# A nanobody on bacterial ferredoxin, one mutation at a time

The target is a ferredoxin from bacteria, a small, acidic iron-sulfur protein that carries electrons. The site used here poses a mixed chemical problem. Oily side chains lie beside acidic ones, and a loop offers backbone groups that want hydrogen-bonding partners. A binder has to cover the oily parts without stranding the polar ones. The binder is a nanobody, a single antibody domain that makes contact mainly through three loops, CDR1, CDR2 and CDR3. A computer model, not an experiment, supplied the structures and judged whether each mutation strengthens, weakens or maintains binding.

Residues are numbered sequentially along each chain as shown.

Target, ferredoxin: MRLTVNLRTCLRSGQCTYMHPRLFREGEDGFPVVLVEHPEGELLQEAQEAAELCPSSSIQLLEENAAG

Starting nanobody: QVQLQESGGGLVQAGESLRLSCAASGGTSSIVLMGWFRQAPGKEREFVASIVVKYKFPYAMDFVKGRFTISRDNSKNTLYLQMNSLKPEDTAVYYCAAKLRGKYYLPGFGNYYWGQGTQVTVSS

In silico complex, binder last:
């Protein structure tokens, strides 16, 4: 799973960086920067929560092609 | 089934205040986010403010900067929007909305459960 933020729809609320500082930090112009692109275990559950709580559904968990 | 019921809308003069309430019932333990949206005639529904239930993290859009305050009473499962210094451009139907745990699959605002709306009219 890859954690991303859709910057086109992001409201720049600061919500994800405040609540999930292990996954996001505040970047330029108030947009979040993803700190953990490939969350696992407890961090994956936290990323799912971040996606649930995003007012605009801008936080996404994407299935990725593992280099395999 | 989550149900949301707004109240407190009405007609007020510019510069006055109004407090909206939204009572939540049915499955309220699953609510993770609550918010207020508004829709003016001829415009798309727009996000106004939200509050994260777990952390009580409020957020409001810049266009209501310093005038609107979102809050929630956990014991009553009631969401509030305190609207001060109202302007004619605040005239809209205001909707209470909630997101539930596990509901994040739809784009945009598709994951919200909606109230019926309450009319707020601000005359000059």
């Amino acid at each position: 799973m890859r954690l991303t933020v859709n910057l086109r729809t992001c409201l720049r609320s600061g919500q994800c960086t405040y609540m999930h500082p292990r996954l996001f930090r505040e970047g330029e112009d108030g947009f979040p920067v993803v700190l953990v692109e490939h969350p696992e275990g407890e961090l994956l559950q936290e990323a799912q929560e971040a996606a649930e709580l995003c007012p605009s559904s801008s936080i996404q968990l994407l299935e990725e092609n593992a280099a395999g | 089934q989550v149900q949301l019921q707004e109240s407190g809308g009405g007609l007020v003069q510019a510069g006055e205040s109004l407090r909206l309430s939204c009572a939540a019932s049915g499955g309220t333990s699953s609510i993770v986010l609550m918010g207020w949206f508004r829709q003016a005639p001829g415009k798309e529904r727009e996000f106004v403010a939200s509050i994260v239930v777990k952390y009580k993290f409020p957020y409001a859009m810049d266009f209501v900067k310093g005038r609107f305050t979102i809050s929630r009473d956990n014991s009553k499962n009631t969401l509030y929007l305190q609207m001060n210094s109202l302007k004619p451009e605040d005239t809209a139907v205001y909707y209470c909305a909630a997101k539930l745990r596990g509901k994040y699959y739809l784009p945009g605002f598709g994951n919200y459960y909606w109230g019926q709306g309450t009319q707020v009219t601000v005359s000059s």

The starting nanobody is the first reference. Each step is compared with the current reference, and a variant replaces it only if its predicted binding is better.

1. This step puts arginine in place of Leu33 in CDR1 and isoleucine in place of Tyr104 in CDR3. For the double variant, binding to the target probably persists unchanged, so the reference stays. Leu33 rests on the target's Pro55. Arg33 touches Pro55 and Leu53 and hydrogen-bonds to Gln15 and the backbone of Leu53. Tyr104 covers the target's Ala51 and Glu52, while Ile104 has no steady contact. The polar gains at one position may offset the loss at the other.

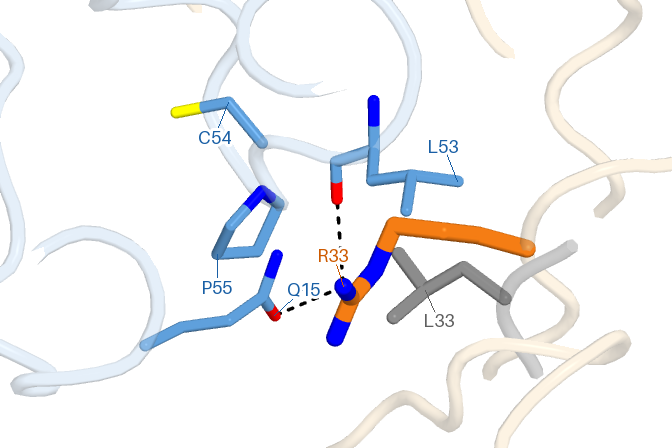
Arginine in place of Leu33, with the old side chain gray, the new one orange, and the target's Gln15, Leu53, Cys54 and Pro55 blue. The close-ups each come from a single predicted structure, whose polar contacts are dashed; a bond that most other predictions lack is treated as absent in the text.

2. Here methionine stands in place of Tyr104 and tyrosine in place of Phe109, both in CDR3. Where these mutations are made, this binder's affinity is predicted to be preserved, and the reference stays. Met104 loses the contact with the target's Ala51 and Glu52. Tyr109 still covers Ser56, as Phe109 does, and also reaches Pro55. Tyrosine keeps the aromatic ring, which may be why the swap is tolerated.

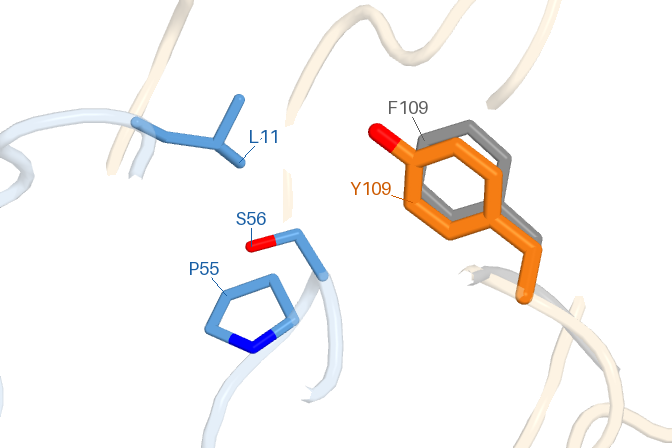
Tyrosine in place of Phe109, near the target's Leu11, Pro55 and Ser56.

3. Two CDR2 neighbors change: tyrosine in place of Phe57 and phenylalanine in place of Tyr59. For this pair, binding to the target is predicted to be higher, and the variant becomes the reference. Tyr57 still packs against the target's Gln15 and Tyr18, though no longer against Gly14. Phe59 gives up a hydrogen bond to the backbone of Leu11 but now lies against the Leu11 side chain as well as Ser13. An oily ring against an oily leucine is a plausible gain, but the two mutations cannot be separated.

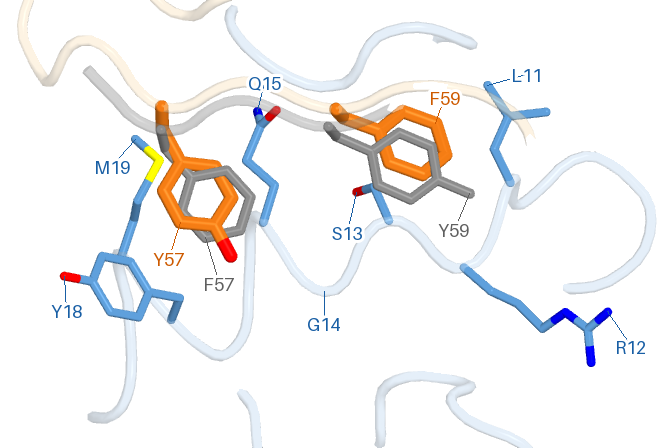
Tyrosine in place of Phe57 and phenylalanine in place of Tyr59, beside the target's Leu11, Ser13, Gln15 and Tyr18.

4. Lysine now takes the place of Phe59 in CDR2, and another lysine the place of Arg101 in CDR3. For the double variant, binding to the target probably deteriorates, and the reference stays. Lys59 leaves Leu11 and Ser13 for Tyr18. Residue 101 is only marginally near the target's Glu52 in either form. The binder's Lys54 gains a salt bridge with Glu52, yet Val52 and Tyr57 both lose Gln15. A charged chain probably suits the surface around Leu11 less well than an aromatic ring.

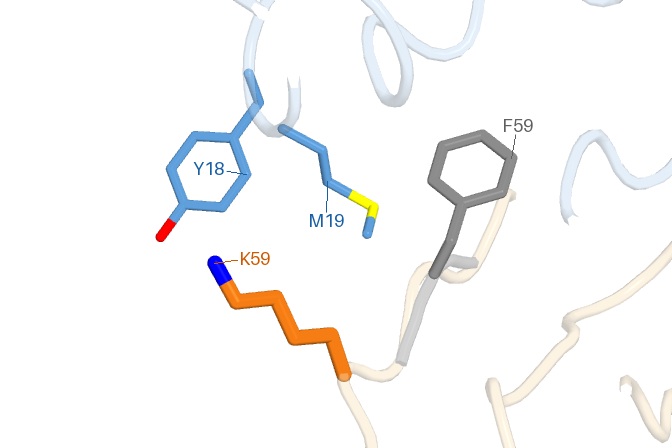
Lysine in place of Phe59, with the old binder laid onto the new pose, near the target's Tyr18 and Met19.

5. The mutations are phenylalanine in place of Leu33 in CDR1 and serine in place of Gly102 in CDR3. Where they are made, this binder's affinity is predicted to slip, and the reference stays. Phe33 touches the target's Leu53 as well as Pro55. Ser102 loses the backbone hydrogen bond that Gly102 makes to Glu52, and Tyr104 comes away from Ala51 and Glu52. The lost polar contact may contribute, but this pair alone cannot assign the blame.

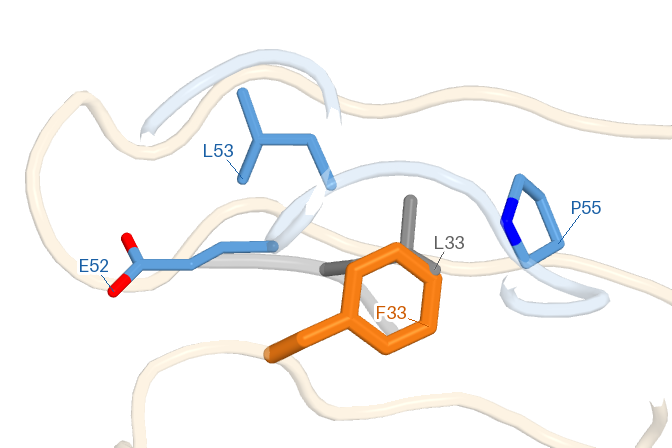
Phenylalanine in place of Leu33, near the target's Glu52, Leu53 and Pro55.

6. A single mutation puts tyrosine in place of Leu33. For this variant, binding to the target is predicted to be far lower, and the reference stays. Tyr33 covers the target's Leu53 and Pro55, more than Leu33 does. Elsewhere, however, Val52 loses Gln15, and both Phe59 and Met61 lose Leu11. A bulky, rigid ring may fit poorly here and disturb its neighbors, even though its own contacts look sound.

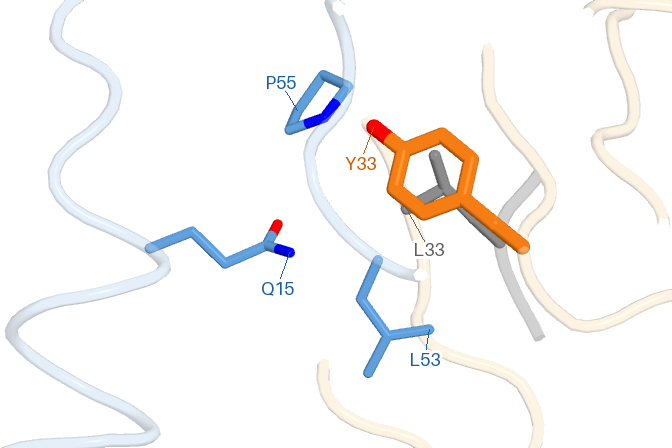
Tyrosine in place of Leu33, near the target's Gln15, Leu53 and Pro55.

7. Methionine stands in place of Leu33, again with serine in place of Gly102. For the double variant, binding to the target probably persists unchanged, and the reference stays. Met33 touches the target's Leu53 and Pro55, just as Phe33 does, and Ser102 again lacks the hydrogen bond to Glu52. The only difference from step 5 is methionine instead of phenylalanine, which suggests that a flexible chain suits position 33 better than a ring.

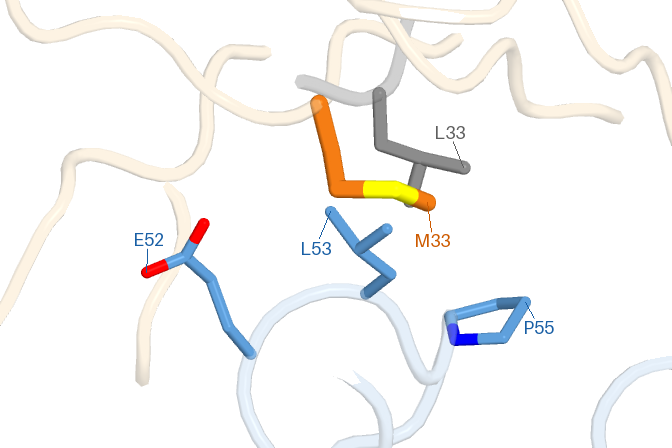
Methionine in place of Leu33, near the target's Glu52, Leu53 and Pro55.

8. In CDR3, leucine takes the place of Gly108 and histidine the place of Tyr112. Where these mutations are made, this binder's affinity is predicted to fall sharply, and the reference stays. Leu108 gains contact with the target's Thr9 and keeps its backbone hydrogen bond to Ser57, but loses the one with Ser56. His112 still hydrogen-bonds to the backbone of Pro55 but no longer covers that residue. Less contact with the proline may matter, though the two mutations cannot be told apart.

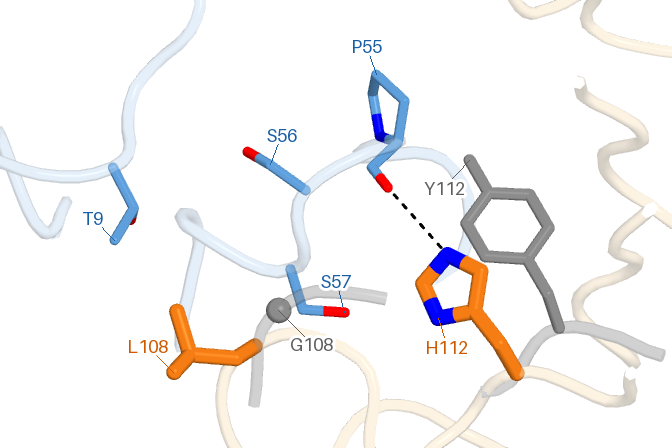
Leucine in place of Gly108 and histidine in place of Tyr112, near the target's Thr9, Pro55, Ser56 and Ser57.

9. Phenylalanine appears twice, in place of Val52 in CDR2 and in place of Tyr104 in CDR3. For this pair, binding to the target is predicted to be lower, and the reference stays. Phe52 touches the same target residues as Val52: Gln15, Met19 and Leu53. Phe104 loses Ala51 and Glu52, a loss that steps 1 and 2 absorb alongside other mutations. The contacts do not settle the cause.

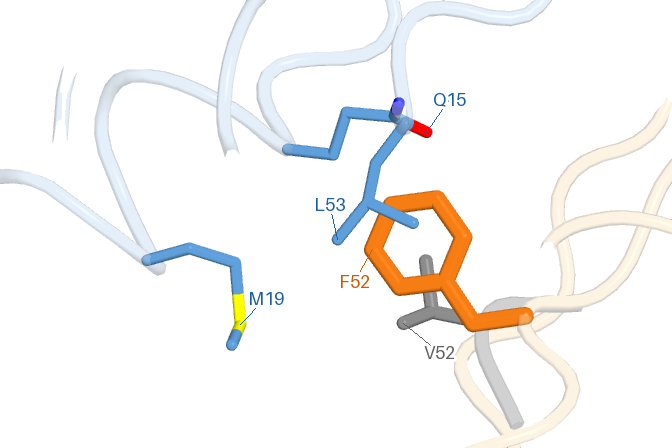
Phenylalanine in place of Val52, near the target's Gln15, Met19 and Leu53.

10. Serine replaces Tyr57 in CDR2, and threonine stands in place of Pro107 in CDR3. For the double variant, binding to the target probably deteriorates, and the reference stays. Tyr57 covers the target's Gln15 and Tyr18, whereas Ser57 only grazes Gln15. Residue 107 is at the edge of the interface before and after. A small serine probably cannot replace the surface that the aromatic ring covers.

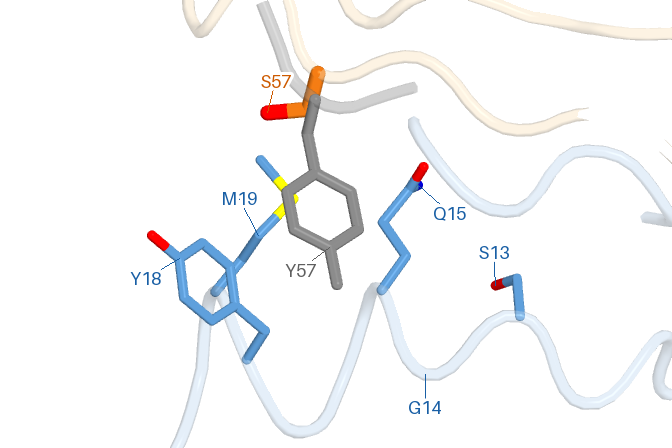
Serine in place of Tyr57, near the target's Ser13, Gly14, Gln15, Tyr18 and Met19.

11. Glycine takes the place of Phe59 in CDR2, and arginine the place of Tyr104 in CDR3. Where these mutations are made, this binder's affinity is predicted to drop steeply, and the reference stays. Gly59 has no side chain to set against the target's Leu11 and Ser13, and Arg104 makes no steady contact either. Losing the oily ring at 59 is a likely contributor, but the pair does not isolate it.

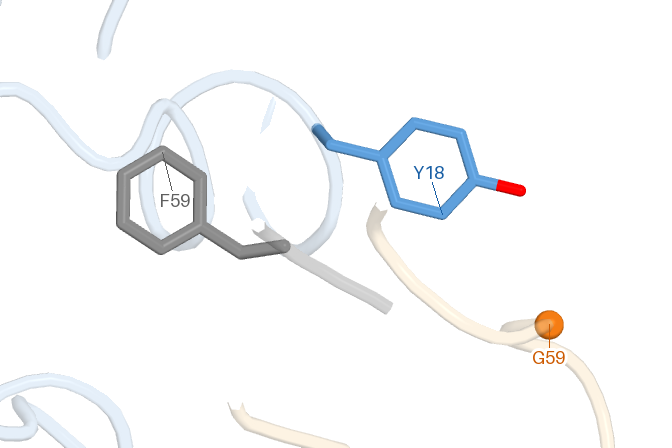
Glycine in place of Phe59, with the old binder laid onto the new pose, near the target's Tyr18.

12. Arginine stands in place of Lys99 and glutamate in place of Lys103, both in CDR3. For this pair, binding to the target is predicted to hold steady, and the reference stays. Arg99 keeps the hydrogen bonds to the backbone of the target's Glu52 and Cys54 and adds others to the backbone of Pro55 and to Ser57. Leu33 meanwhile loses Pro55. Residue 103 has no steady contact in either form. Arginine preserves lysine's positive charge, which may be why it is accepted at 99.

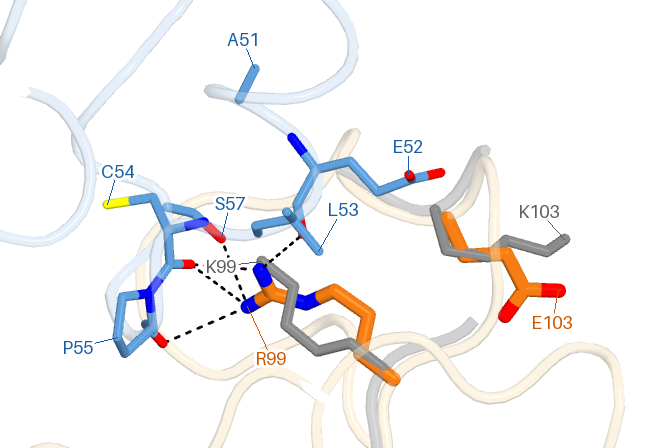
Arginine in place of Lys99 and glutamate in place of Lys103, near the target's Glu52, Cys54, Pro55 and Ser57.

13. In CDR3, leucine stands in place of Tyr104 and tryptophan in place of Phe109. For the double variant, binding to the target probably persists unchanged, and the reference stays. Leu104 loses the target's Ala51 and Glu52, but the neighboring Tyr105 picks up both. Trp109 covers Ser56 just as Phe109 does, so the larger aromatic ring seems to be accommodated.

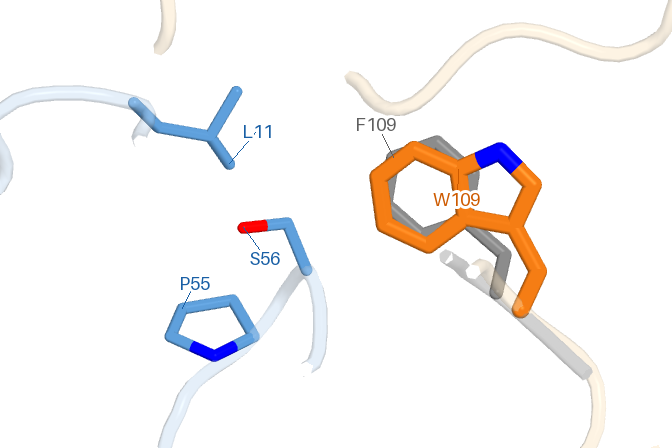
Tryptophan in place of Phe109, near the target's Leu11, Pro55 and Ser56.

14. Leucine takes the place of Val52 in CDR2, and tyrosine the place of Phe109 in CDR3. Where these mutations are made, this binder's affinity is predicted to climb, and the variant becomes the reference. Leu52 keeps all of Val52's partners on the target: Gln15, Met19 and Leu53. Tyr109 still covers Ser56. Leucine's slightly larger oily side chain may fill the space beside Met19 and Leu53 better, though the pair leaves the credit shared.

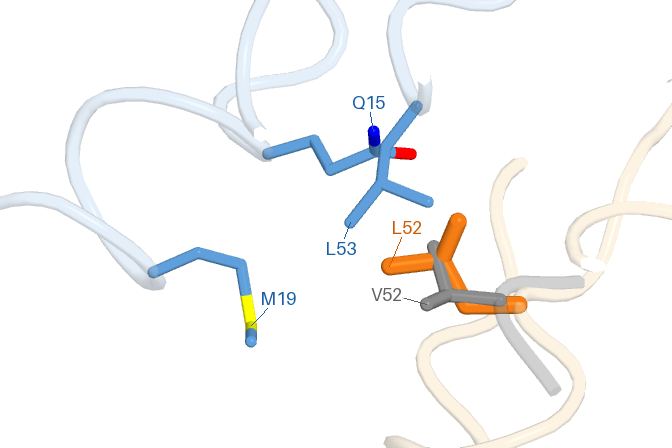
Leucine in place of Val52, near the target's Gln15, Met19 and Leu53.

15. A single mutation puts serine in place of Tyr104. For this variant, binding to the target is predicted to be higher, and it becomes the reference. Tyr104 covers the target's Ala51 and Glu52, while Ser104 has no steady contact, and Asn111 loses its hydrogen bond to Ser57. The contacts therefore do not explain the gain, although the mutation responsible is clear.

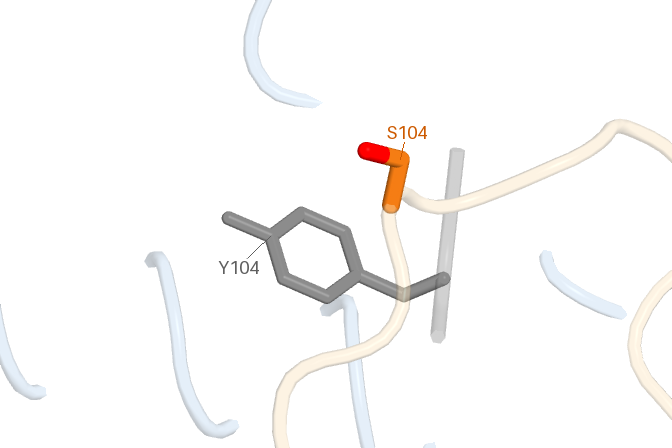
Serine in place of Tyr104, with the old binder laid onto the new pose and no target residue close enough to be drawn.

16. Tyrosine stands in place of Leu33 in CDR1, with histidine in place of Leu100 in CDR3. For the double variant, binding to the target probably deteriorates badly, and the reference stays. The model does not place this complex reliably, so its contacts cannot be interpreted. Leu100 has no steady contact beforehand, and step 6 already links Tyr33 alone to a large predicted loss.

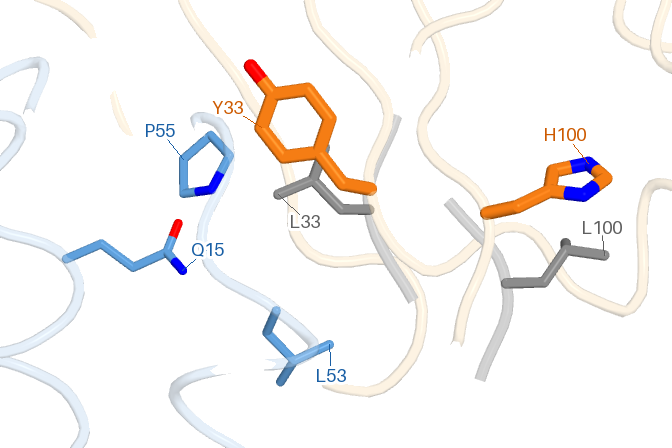
Tyrosine in place of Leu33 and histidine in place of Leu100, near the target's Gln15, Leu53 and Pro55.

17. Glycine takes the place of Lys56 in CDR2, and tyrosine the place of Leu106 in CDR3. Where these mutations are made, this binder's affinity is predicted to climb, and the variant becomes the reference. Residue 56 touches nothing on the target in either form. Tyr106 loses a backbone hydrogen bond to Ser57, but Ser104 gains one to Gln60, and Pro107 now covers Asn6 and Thr9. These new contacts may account for the gain, but neither mutation can claim it alone.

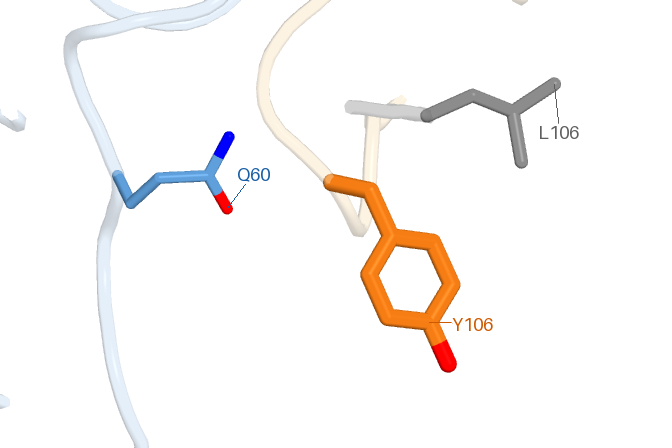
Tyrosine in place of Leu106, with the old binder laid onto the new pose, near the target's Gln60.

18. A single CDR3 mutation puts phenylalanine in place of Tyr112. For this variant, binding to the target is predicted to be lower, and the reference stays. Tyr112 hydrogen-bonds to the backbone of the target's Pro55. Phe112 packs against that proline but has no hydroxyl with which to keep the bond. That missing polar partner probably matters, even though Asn111 gains a hydrogen bond to Ser57.

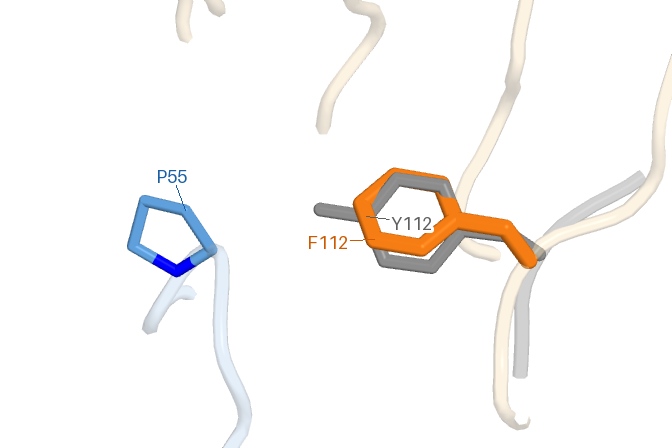
Phenylalanine in place of Tyr112, near the target's Pro55.

19. A single mutation puts alanine in place of Ser104. For this variant, binding to the target probably deteriorates, and the reference stays. Ser104 now hydrogen-bonds to the target's Ser57 and, through its backbone, to Gln60. Ala104 has neither bond and rests on Ala51 instead, while Pro107 loses Asn6 and Thr9. The absence of serine's hydroxyl is a likely part of the cause.

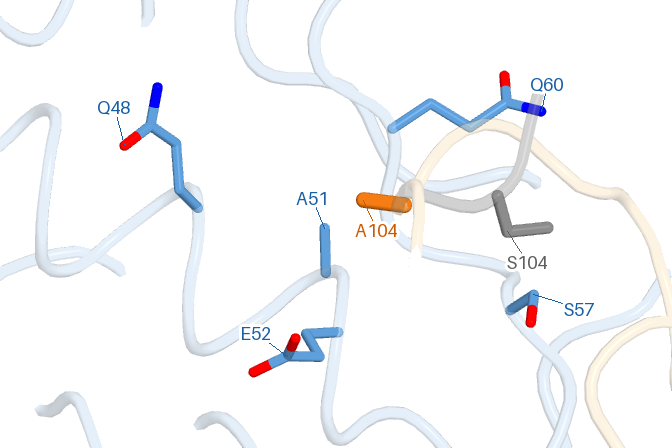
Alanine in place of Ser104, near the target's Ala51, Glu52, Ser57 and Gln60.

The overall best design is therefore the variant from step 17, with predicted binding far better than that of the starting nanobody. It carries Leu52, Gly56, Tyr57, Phe59, Ser104, Tyr106 and Tyr109.

Final nanobody: QVQLQESGGGLVQAGESLRLSCAASGGTSSIVLMGWFRQAPGKEREFVASILVKYGYPFAMDFVKGRFTISRDNSKNTLYLQMNSLKPEDTAVYYCAAKLRGKSYYPGYGNYYWGQGTQVTVSS

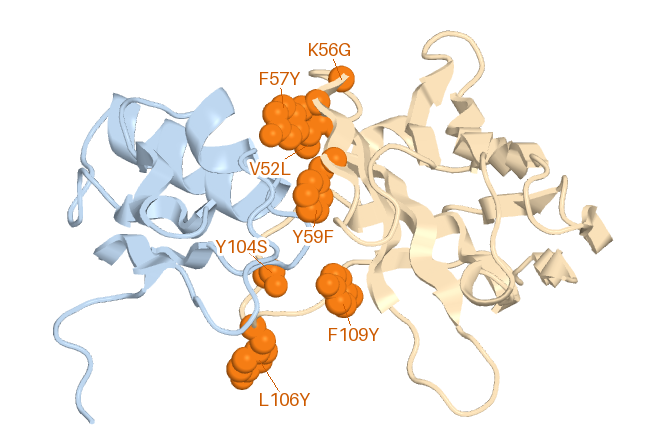
The whole final complex, with the target pale blue, the binder pale orange, and the side chains that differ from the start shown as orange spheres.

**What this target wants from a binder**

The predictions favor an oily CDR2 surface against the target's Leu11, Met19 and Leu53. Leucine serves well at binder position 52 and phenylalanine at 59, where lysine and glycine both accompany losses. Position 57 favors an aromatic residue over serine. These readings come from paired mutations, so they remain tentative.

At position 33, the predictions favor a flexible side chain. Leucine works, and methionine and arginine are tolerated in pairs. Tyrosine is the clearest thing to avoid, and phenylalanine also looks unfavorable.

CDR3 must answer the polar loop from Glu52 to Ser57. A positive charge at 99 suits its backbone, Tyr112 supplies a hydrogen bond that phenylalanine cannot, and an aromatic residue at 109 covers Ser56. At 104, serine is favored over tyrosine and, in the final setting, over alanine. Gly108 is best left alone, since its replacement by leucine is part of a large predicted loss.

The wider lesson is that more contact is not automatically better: Tyr33 touches more of the target than Leu33 and still fares far worse in the predictions.